# Fitting an antibody to the periplasmic mercury ion-binding protein

A cysteine, one of the pair that captures mercury, marks this site on the periplasmic mercury ion-binding protein of Pseudomonadota. The binder is an antibody Fv. Every structure here is computed, and every statement about binding comes from a prediction of the interface, not a measurement.

Target: MRLTILLALALPPLLSFAGTPRTVMLDVRSMDCAVCPITIRKALERVPGVNEAKVDFDRKTATVTYDPERATPDALIQATTQVGYPSTLHP

Starting design: VH: EVQLVQSGAEVKKPGESLKISCKGSGYTSTDFFIGWVRQMPGKGLEWMGVIDLDDSETRYSPSFQGQVTISADKSISTAYLQWSSLKASDTAMYYCARFTLIRIEDGAIPLLEVWGKGTTVTVSS VL: QSVLTQPPSASGTPGQRVTISCSGSSSIFGRGNVYWYQQLPGTAPKLFIYRKNNRPSGVPDRFSGSKSGTSASLAISGLRSEDEADYYCAAVDGSDQAAVFGTGTKVTVL

The two are predicted to dock like this:
């Protein structure tokens, strides 16, 4: 009985979230300045659960890979909006 | 009132090092970008690069990558432009400029609105 | 490297309308907005137009901008002697996310 309890507590953080990351694209149409991509990327990277954010100035998009158990598309949209860059989920 | 105060004019010889400064007035903003612009005598404006004073992340124009160093000291709201070995072709006016957020109906946009008065750098034998 | 091309000079008499063109590649104008700066002799540049036709506070409404295709334009109506300056367009080159200034236009008031 004693050894079984210790093993159950050792792995939950590592295994609970090795699932498939999701990728979404946001439209960020107000992106028209040299520092805009930096601000947008950093805002997205600060969201807990975001693995990677790639900003494409030419397309006016941000592509975000994230853990869906820790982040949502609405949280990503709010992150860019709060720093001055309203975004929408790309169809 | 926001101002950028640039260090004084410099007269140097080829091969010497130089570090010029751009100090922001008393605001403590975490989203504080300083850009550097070169203007050679009788020529137009050239974008050199930008630094985020919050974490010193820099982006260089391709023409200036490896030619200058842009750095910052967040604690004194100051950005720097630095050469390890000056050339006669570095003779120019150097402006710093700050992005300002302008509120609009659907958010905010950063504009390059606040400029320093410039630092003249002369490099001659 | 991308270049924003402007005529080297433009001139007019007081009260006339002067326009300044700015042309570049479709990779710049198809994807970004255009900014305009005035530089009076011996001074730092000043932002006059952003996002093709918006003016910061304090810029007279006789300054206007437009953008179409691979071209943008600054118009100065009711030309005044204080408008004698260099004017630069600017945009972002999307390929390397760097700002680009135009070649500059000297406006002379005759």
């Amino acid at each position: 009985m004693r050894l079984t309890i210790l093993l159950a507590l050792a792995l939950p953080p590592l295994l609970s979230f090795a699932g498939t990351p999701r990728t979404v694209m946001l439209d960020v149409r107000s992106m028209d300045c040299a520092v805009c991509p930096i601000t947008i990327r950093k805002a997205l990277e600060r969201v807990p659960g975001v693995n990677e954010a790639k900003v494409d100035f030419d397309r006016k998009t941000a592509t975000v890979t994230y853990d869906p158990e820790r982040a949502t598309p609405d949280a990503l949209i709010q992150a860019t909006t709060q720093v001055g860059y309203p975004s929408t989920l790309h169809p | 009132e926001v101002q950028l105060v640039q260090s004084g004019a410099e007269v140097k010889k080829p091969g010497e090092s130089l570090k010029i400064s751009c100090k922001g007035s008393g605001y403590t903003s975490t989203d504080f970008f300083i850009g550097w612009v070169r203007q050679m005598p009788g020529k137009g404006l050239e974008w050199m690069g930008v630094i985020d004073l919050d974490d010193s992340e820099t982006r260089y124009s391709p023409s200036f990558q490896g030619q200058v160093t842009i750095s910052a000291d967040k604690s004194i709201s100051t950005a720097y432009l630095q050469w390890s070995s000056l050339k006669a072709s570095d003779t120019a006016m150097y402006y710093c400029a700050r992005f300002t957020l302008i509120r609009i109906e659907d958010g905010a946009i950063p504009l390059l609105e606040v400029w320093g008065k410039g630092t003249t750098v002369t490099v001659s034998s | 490297q991308s270049v924003l091309t402007q005529p080297p000079s433009a001139s007019g008499t007081p009260g006339q309308r002067v326009t300044i063109s700015c042309s570049g590649s479709s990779s710049i104008f198809g994807r970004g907005n255009v900014y305009w700066y005035q530089q009076l002799p011996g001074t730092a540049p000043k932002l006059f137009i952003y996002r093709k036709n918006n003016r910061p506070s304090g810029v007279p409404d006789r300054f206007s901008g437009s953008k179409s295709g691979t071209s943008a334009s600054l118009a100065i109506s009711g030309l005044r002697s204080e408008d004698e300056a260099d004017y630069y367009c600017a945009a972002v080159d999307g390929s390397d996310q760097a700002a680009v200034f135009g070649t500059g236009t000297k406006v002379t008031v005759l």

Antibody residues are marked VH or VL and numbered sequentially along each chain; unmarked residues are the target's. At the start, VH covers a nonpolar patch formed by Cys33, Val35 and Ile38, and offers acidic side chains to Arg41 and Lys42. VL arginines pair with Asp32 and Asp58. Each trial is made from, and compared with, the best design so far.

## What happens with VH Phe33 to Met and VH Gly107 to Thr?

Predicted binding is reduced. VH Phe33 in CDR-H1 rests on Val35 and Ile38, while VH Gly107 in CDR-H3 only grazes Gly84. The variant cannot be placed reliably, but flexible methionine may cover the nonpolar patch less well than a ring.

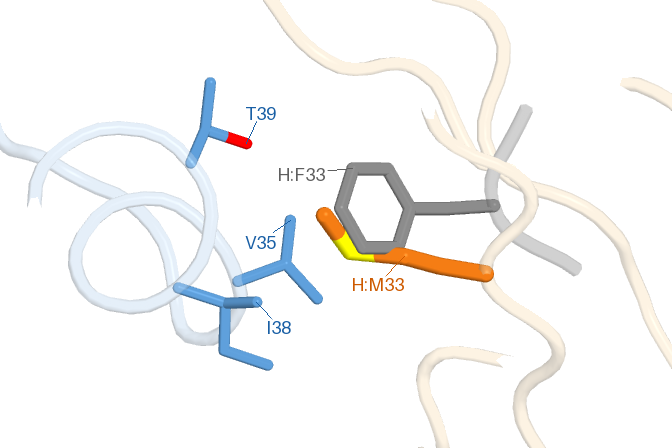
VH Phe33 to Met beside Val35, Ile38 and Thr39, with the old side chain gray, the new one orange and target residues blue. Only one of the repeated predictions is pictured each time, with dashes for its possible hydrogen bonds; only those that persist from model to model count as bonds in the text.

## What about VH Phe33 to Leu, Phe99 to Ile, Ala108 to Pro and Pro110 to Phe?

They greatly reduce predicted binding. VH Phe33 and the CDR-H3 residues VH Phe99 and VH Pro110 surround Val35, and VH Ala108 skims Gly84. The new contacts are uncertain; reshaping so much at once probably spoils the pocket for Val35.

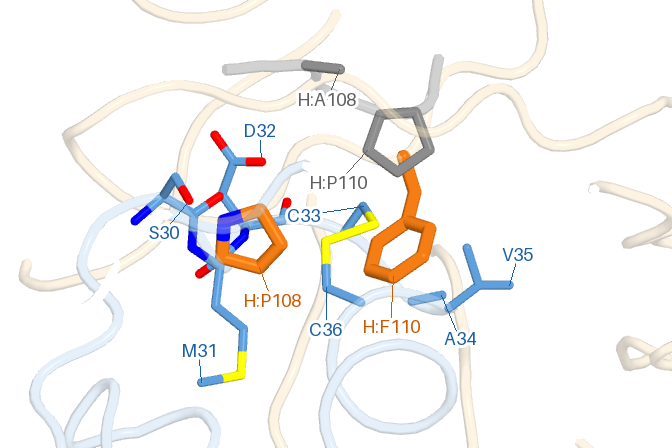
VH Pro110 to Phe and Ala108 to Pro, overlaid on the earlier pose, beside target Ser30 through Cys36.

## How do VH Asp52 to Trp, Asp55 to His and Ala108 to Ser fare with VL Ser27 to Thr?

Predicted binding is sharply reduced, and no dependable pose emerges. The CDR-H2 aspartates form salt bridges with Lys42, whereas VH Ala108 and VL Ser27 hardly reach the target. Trading negative charge for rings beside that lysine is the likeliest cause.

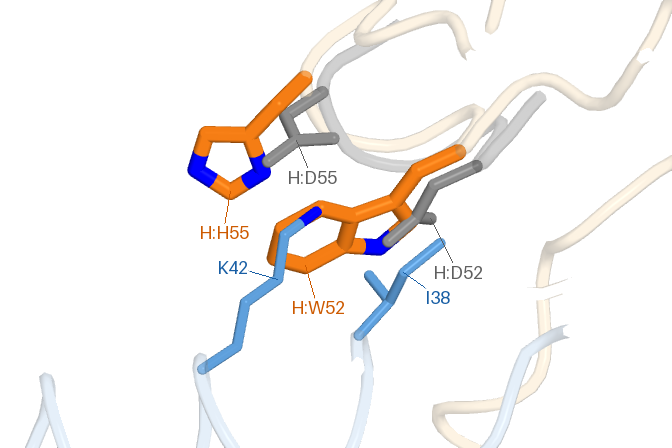
VH Asp52 to Trp and Asp55 to His, overlaid on the earlier pose, near target Ile38 and Lys42.

## What follows from VL Arg31 to Lys and VL Arg51 to Pro?

Predicted binding is greatly reduced, with the new geometry unresolved. VL Arg31 in CDR-L1 pairs with Asp58; VL Arg51 in CDR-L2 pairs with Asp32 and hydrogen-bonds to the Ser30 backbone. Lysine keeps its charge, so suspicion falls on proline, which offers neither charge nor a hydrogen-bond donor.

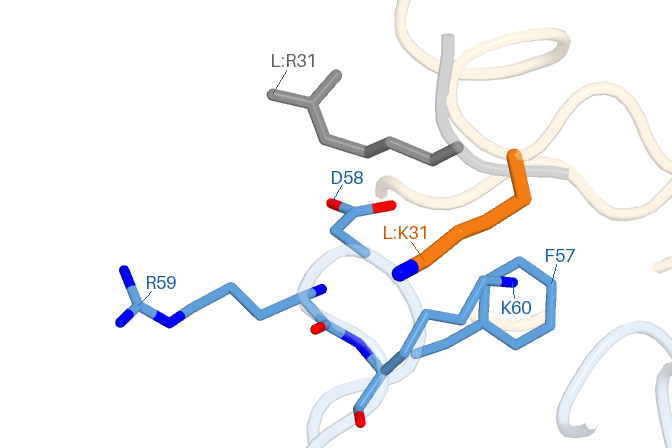
VL Arg31 to Lys, overlaid on the earlier pose, beside Phe57 through Lys60.

## What happens with VH Phe99 to Tyr and VH Pro110 to Tyr?

Predicted binding is greatly improved, and both mutations are carried forward. VH Tyr99 stays against Val35. VH Tyr110 gives up proline's contact with Tyr85, keeps Cys33 and Val35, and reaches Thr39 with a hydrogen bond. Nearby, VH Ala108 settles on Gly84 and VH Ile109 on Cys33, although VL loses some contacts with Asp32 and Asp58.

Tyrosine's ring and hydroxyl plausibly suit a nonpolar patch with a polar rim, but neither mutation is tested alone.

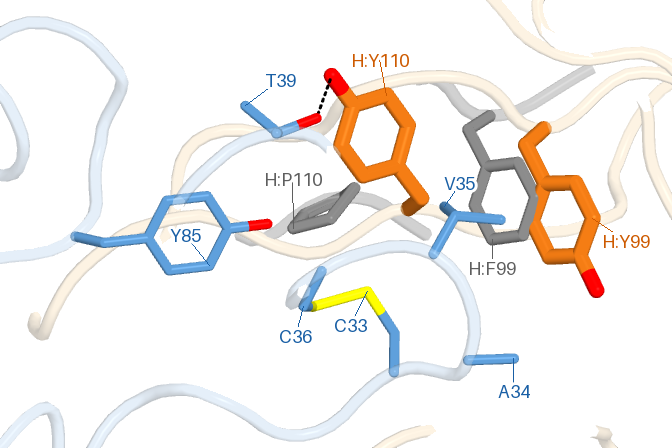
VH Pro110 to Tyr and Phe99 to Tyr, with target Cys33, Val35, Thr39 and Tyr85.

## What about VH Glu57 to Phe with VL Asn33 to Ile, Tyr35 to Phe and Gly94 to Met?

Together they reduce predicted binding. In CDR-H2, VH Phe57 meets Ile38 but forfeits salt bridges to Arg41 and Lys42. In CDR-L1, VL Ile33 and VL Phe35 lose hydrogen bonds to Asp32. The added nonpolar contact, including VL Met94 against target Phe57, apparently cannot repay those losses.

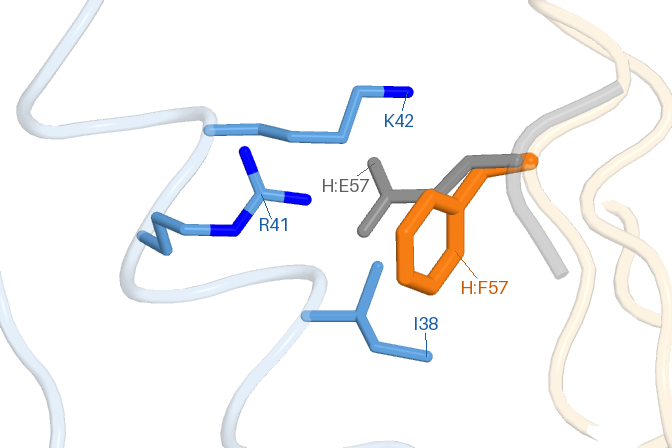
VH Glu57 to Phe near Ile38, Arg41 and Lys42.

## How do VL Arg31 to Ala and VL Asp96 to Thr fare?

Predicted binding is essentially unchanged, and neither is kept. VL Ala31 still lies against Asp58 and retains the backbone hydrogen bond to Lys60, suggesting that the arginine side chain is dispensable. VL position 96, in CDR-L3, makes no lasting contact either way.

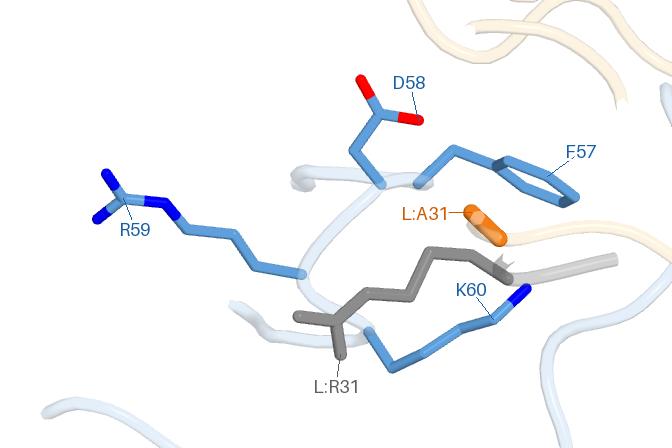
VL Arg31 to Ala beside Phe57, Asp58 and Lys60.

## What comes of VL Gly32 to Asn and VL Asp96 to Thr?

They leave predicted binding about unchanged and are set aside. Where glycine only brushed the target, VL Asn32 in CDR-L1 touches Phe57 and hydrogen-bonds to Lys60. Neighbouring VL Arg31 loses its own backbone bond to Lys60, so gains and losses may cancel.

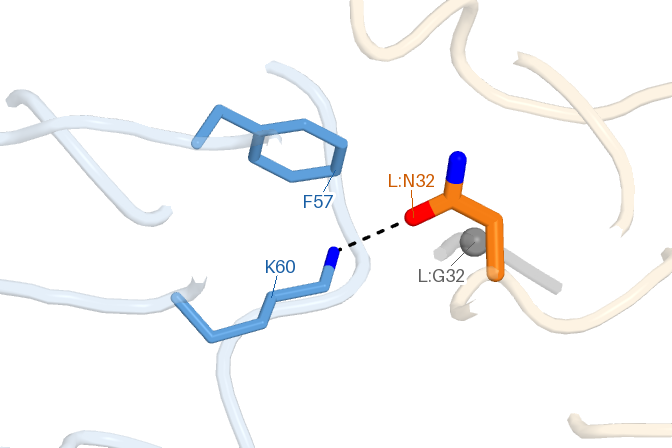
VL Gly32 to Asn with Phe57 and Lys60.

## What about VH Phe33 to Leu, Tyr99 to Phe and Tyr110 to Ile with VL Gly32 to Thr?

Predicted binding is severely reduced. The variant has no trustworthy pose, but it removes rings that covered Val35 and the hydroxyl that bonded to Thr39. Those losses probably matter more than the change at peripheral VL Gly32.

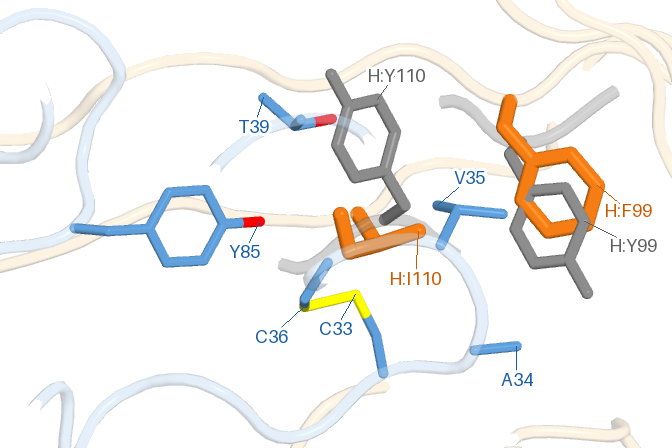
VH Tyr110 to Ile and Tyr99 to Phe near target Cys33, Val35 and Thr39.

## What do VH Asp55 to Glu and VL Arg31 to Glu do?

They reduce predicted binding. The longer VH Glu55 switches its salt bridge from Lys42 to Arg41, and VL Glu31 loses the hydrogen bonds to Asp58 and Lys60. Since alanine is tolerated there, repulsion from Asp58 is a reasonable guess.

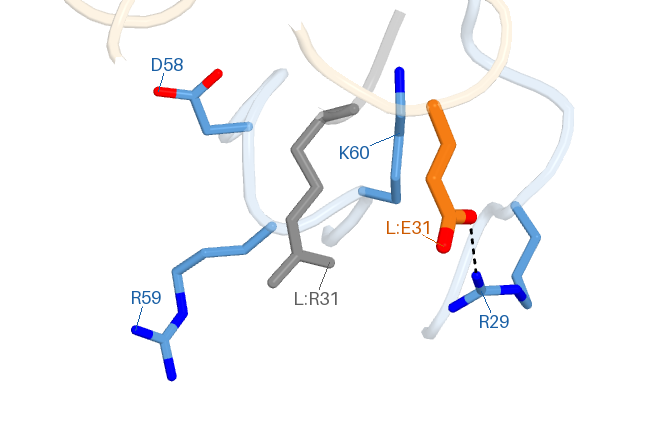
VL Arg31 to Glu with Arg29, Asp58, Arg59 and Lys60.

## How do VH Asp55 to Tyr and Gly107 to Ser fare with VL Ser95 to His and Asp96 to Ile?

Predicted binding is reduced. VH Tyr55 leans on Lys42 and hydrogen-bonds to Arg46, but cannot replace the aspartate's salt bridge; VH Glu57 also loses its bridge to Lys42. The other mutated positions remain marginal, which points to poorer charge pairing around that lysine.

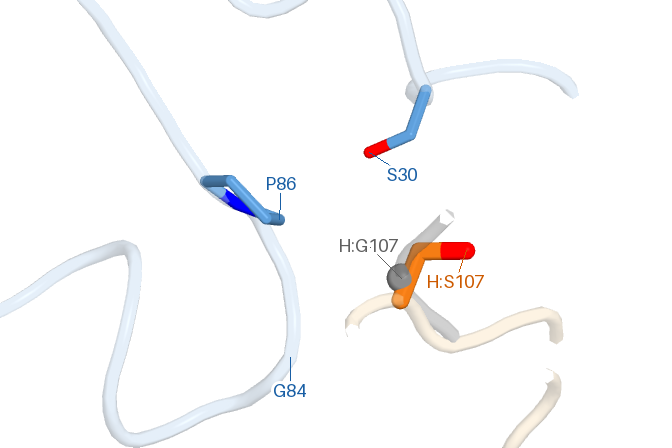
VH Gly107 to Ser near Ser30, Gly84 and Pro86.

## What follows from VH Tyr99 to Asp and Leu101 to Gly with VL Gly32 to Asn and Asp96 to Met?

Predicted binding is greatly reduced. CDR-H3 rearranges: VH Gly101 gains backbone hydrogen bonds to Thr39 and Tyr85, but VH Ala108 leaves Gly84 and VH Tyr110 leaves Cys33. VH Asp99 still meets Val35, and burying a charge against that nonpolar side chain is probably costly.

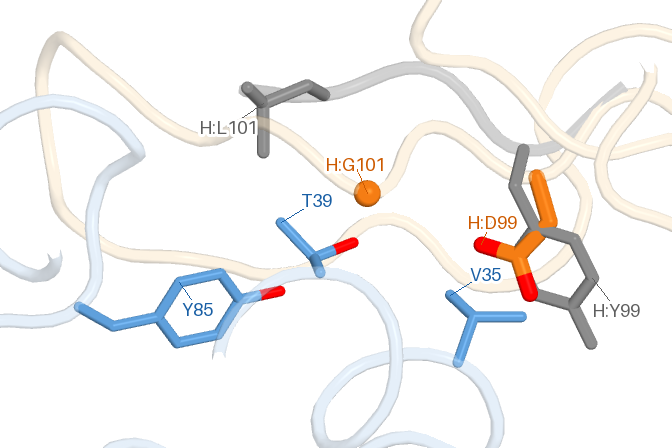
VH Leu101 to Gly and Tyr99 to Asp near target Val35, Thr39 and Tyr85, with the old binder overlaid on the new pose.

## What about VH Glu57 to Asp and Gly107 to Val with VL Arg31 to Gly and Asp93 to Tyr?

With predicted binding roughly unchanged, none is kept. VH Asp57 holds its salt bridge to Arg41 though not to Lys42, and VH Val107 gains contact with Pro86. VL Gly31 preserves the backbone bond to Lys60, while VL position 93 has no stable contact. A shorter acid seems tolerable at VH position 57.

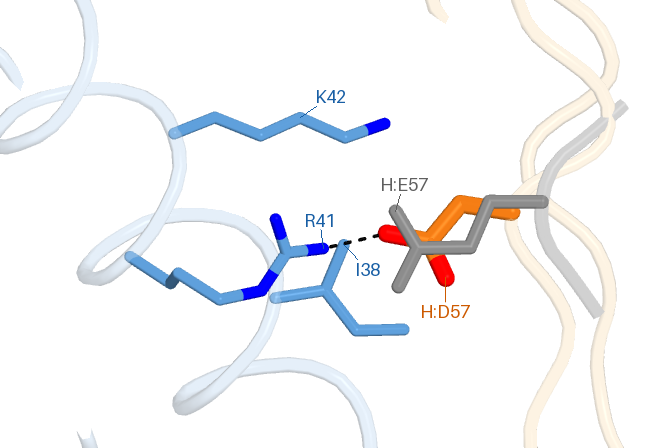
VH Glu57 to Asp beside Ile38, Arg41 and Lys42.

## What comes of VH Val50 to Ile and Tyr110 to Lys with VL Arg31 to Ser and Asp93 to Glu?

This set reduces predicted binding. VH Ile50 in CDR-H2 still touches Val35, and VL Ser31 hydrogen-bonds to Asp58. VH Lys110 keeps the bond to Thr39, but both it and VH Ile109 lose Cys33. Uncovering the cysteine may explain the decline.

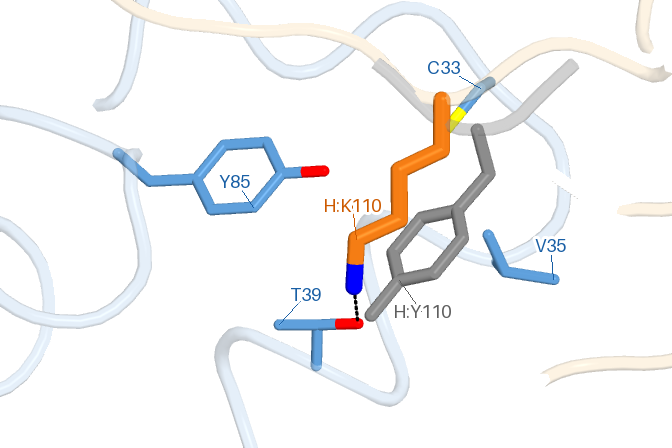
VH Tyr110 to Lys with Cys33, Val35, Thr39 and Tyr85.

## How do VH Phe33 to Pro, Gly107 to Thr and Tyr110 to Arg fare with VL Tyr35 to Trp?

Predicted binding is sharply reduced. VH Pro33 no longer reaches Ile38, VH Arg110 keeps Thr39 but loses Cys33, and VL Trp35 drops the hydrogen bond to the Asp32 backbone. VH Thr107 gains contact with Ser30 and Pro86, apparently too little to compensate.

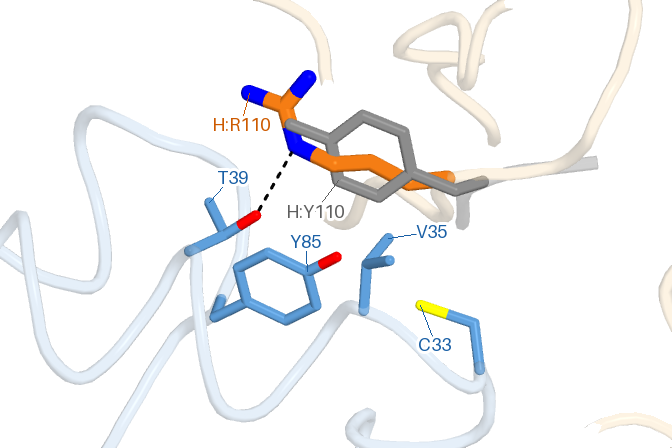
VH Tyr110 to Arg beside Cys33, Val35, Thr39 and Tyr85.

## What do VH Asp52 to Thr and VH Tyr110 to Asn do?

The pair reduces predicted binding. Neutral VH Thr52 loses the salt bridge to Lys42. The smaller VH Asn110 stays on Val35 and hydrogen-bonds to Tyr85, but misses Cys33 and Thr39. Either mutation could be responsible.

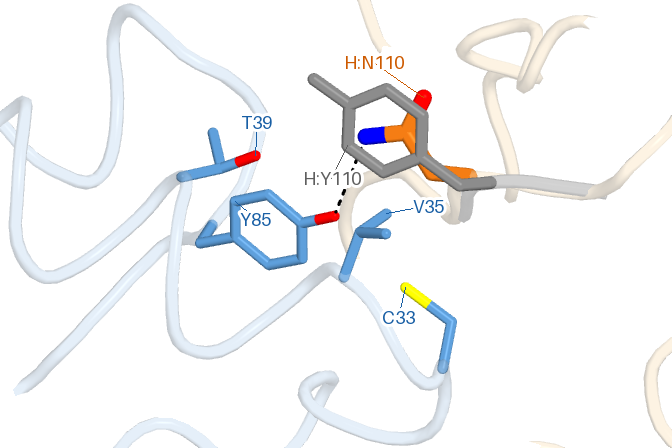
VH Tyr110 to Asn near Cys33, Val35, Thr39 and Tyr85.

## What about VH Gly107 to Thr and Ile109 to Thr with VL Gly94 to Ser and Ala99 to Val?

Predicted binding is improved, and all are kept. VH Thr107 nestles against Ser30 and Pro86, while VH Thr109 trades contact with Cys33 for a hydrogen bond to Asp32. In CDR-L3, VL Ser94 meets Phe57 and hydrogen-bonds to Asp58, which glycine only skimmed. VL Val99, like alanine, scarcely reaches Ala34.

Small hydroxyl side chains seem to suit the acidic rim, though no single mutation can take the credit. VH Thr107 also appears in trials that reduce predicted binding.

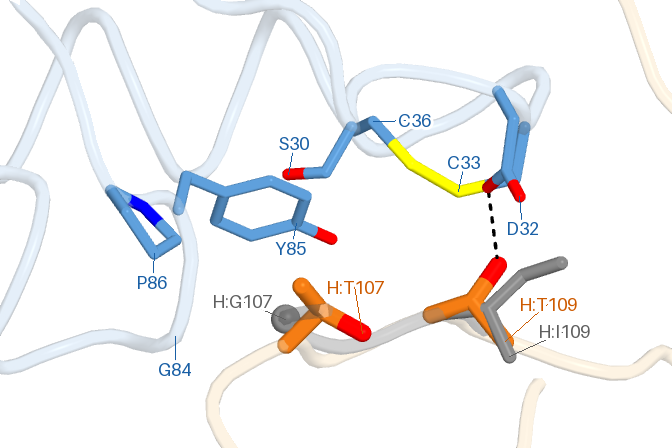
VH Ile109 to Thr and Gly107 to Thr with target Ser30, Asp32, Cys33 and Pro86.

## Which design comes out best?

It combines VH Phe99 to Tyr, Gly107 to Thr, Ile109 to Thr and Pro110 to Tyr with VL Gly94 to Ser and Ala99 to Val. Its interface is modelled with confidence, and predicted binding is greatly improved over the start.

Final design: VH: EVQLVQSGAEVKKPGESLKISCKGSGYTSTDFFIGWVRQMPGKGLEWMGVIDLDDSETRYSPSFQGQVTISADKSISTAYLQWSSLKASDTAMYYCARYTLIRIEDTATYLLEVWGKGTTVTVSS VL: QSVLTQPPSASGTPGQRVTISCSGSSSIFGRGNVYWYQQLPGTAPKLFIYRKNNRPSGVPDRFSGSKSGTSASLAISGLRSEDEADYYCAAVDSSDQAVVFGTGTKVTVL

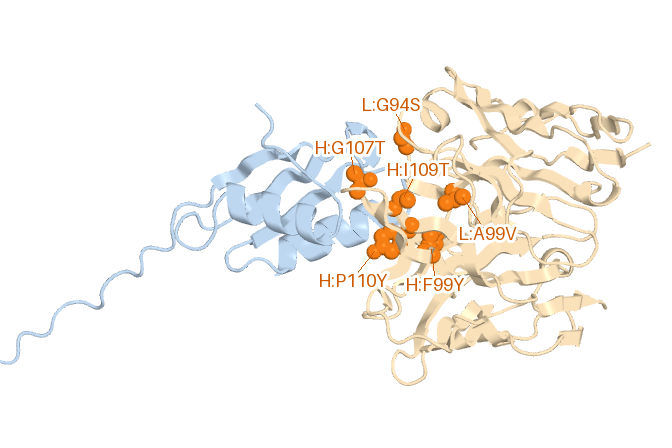
The final complex, with the target pale blue, the binder pale orange and side chains that differ from the start as orange spheres.

## What does this target want from a binder?

The predictions favor aromatic side chains around Val35: VH Phe33, VH Tyr99 and VH Tyr110, the last also covering Cys33 and bonding to Thr39. They favor acids at VH positions 52, 55 and 57, facing Lys42 and Arg41, and polar partners for Asp32, including VL Asn33 and VL Arg51. At the rim, they favor small hydroxyl residues at VH positions 107 and 109 and VL position 94. VL position 31 tolerates alanine or glycine.

Because the mutations come in groups, these preferences are inferences. They argue against stripping rings from the core, placing charge against Val35, putting an acid beside Asp58, or exchanging salt bridges and hydrogen bonds for nonpolar bulk.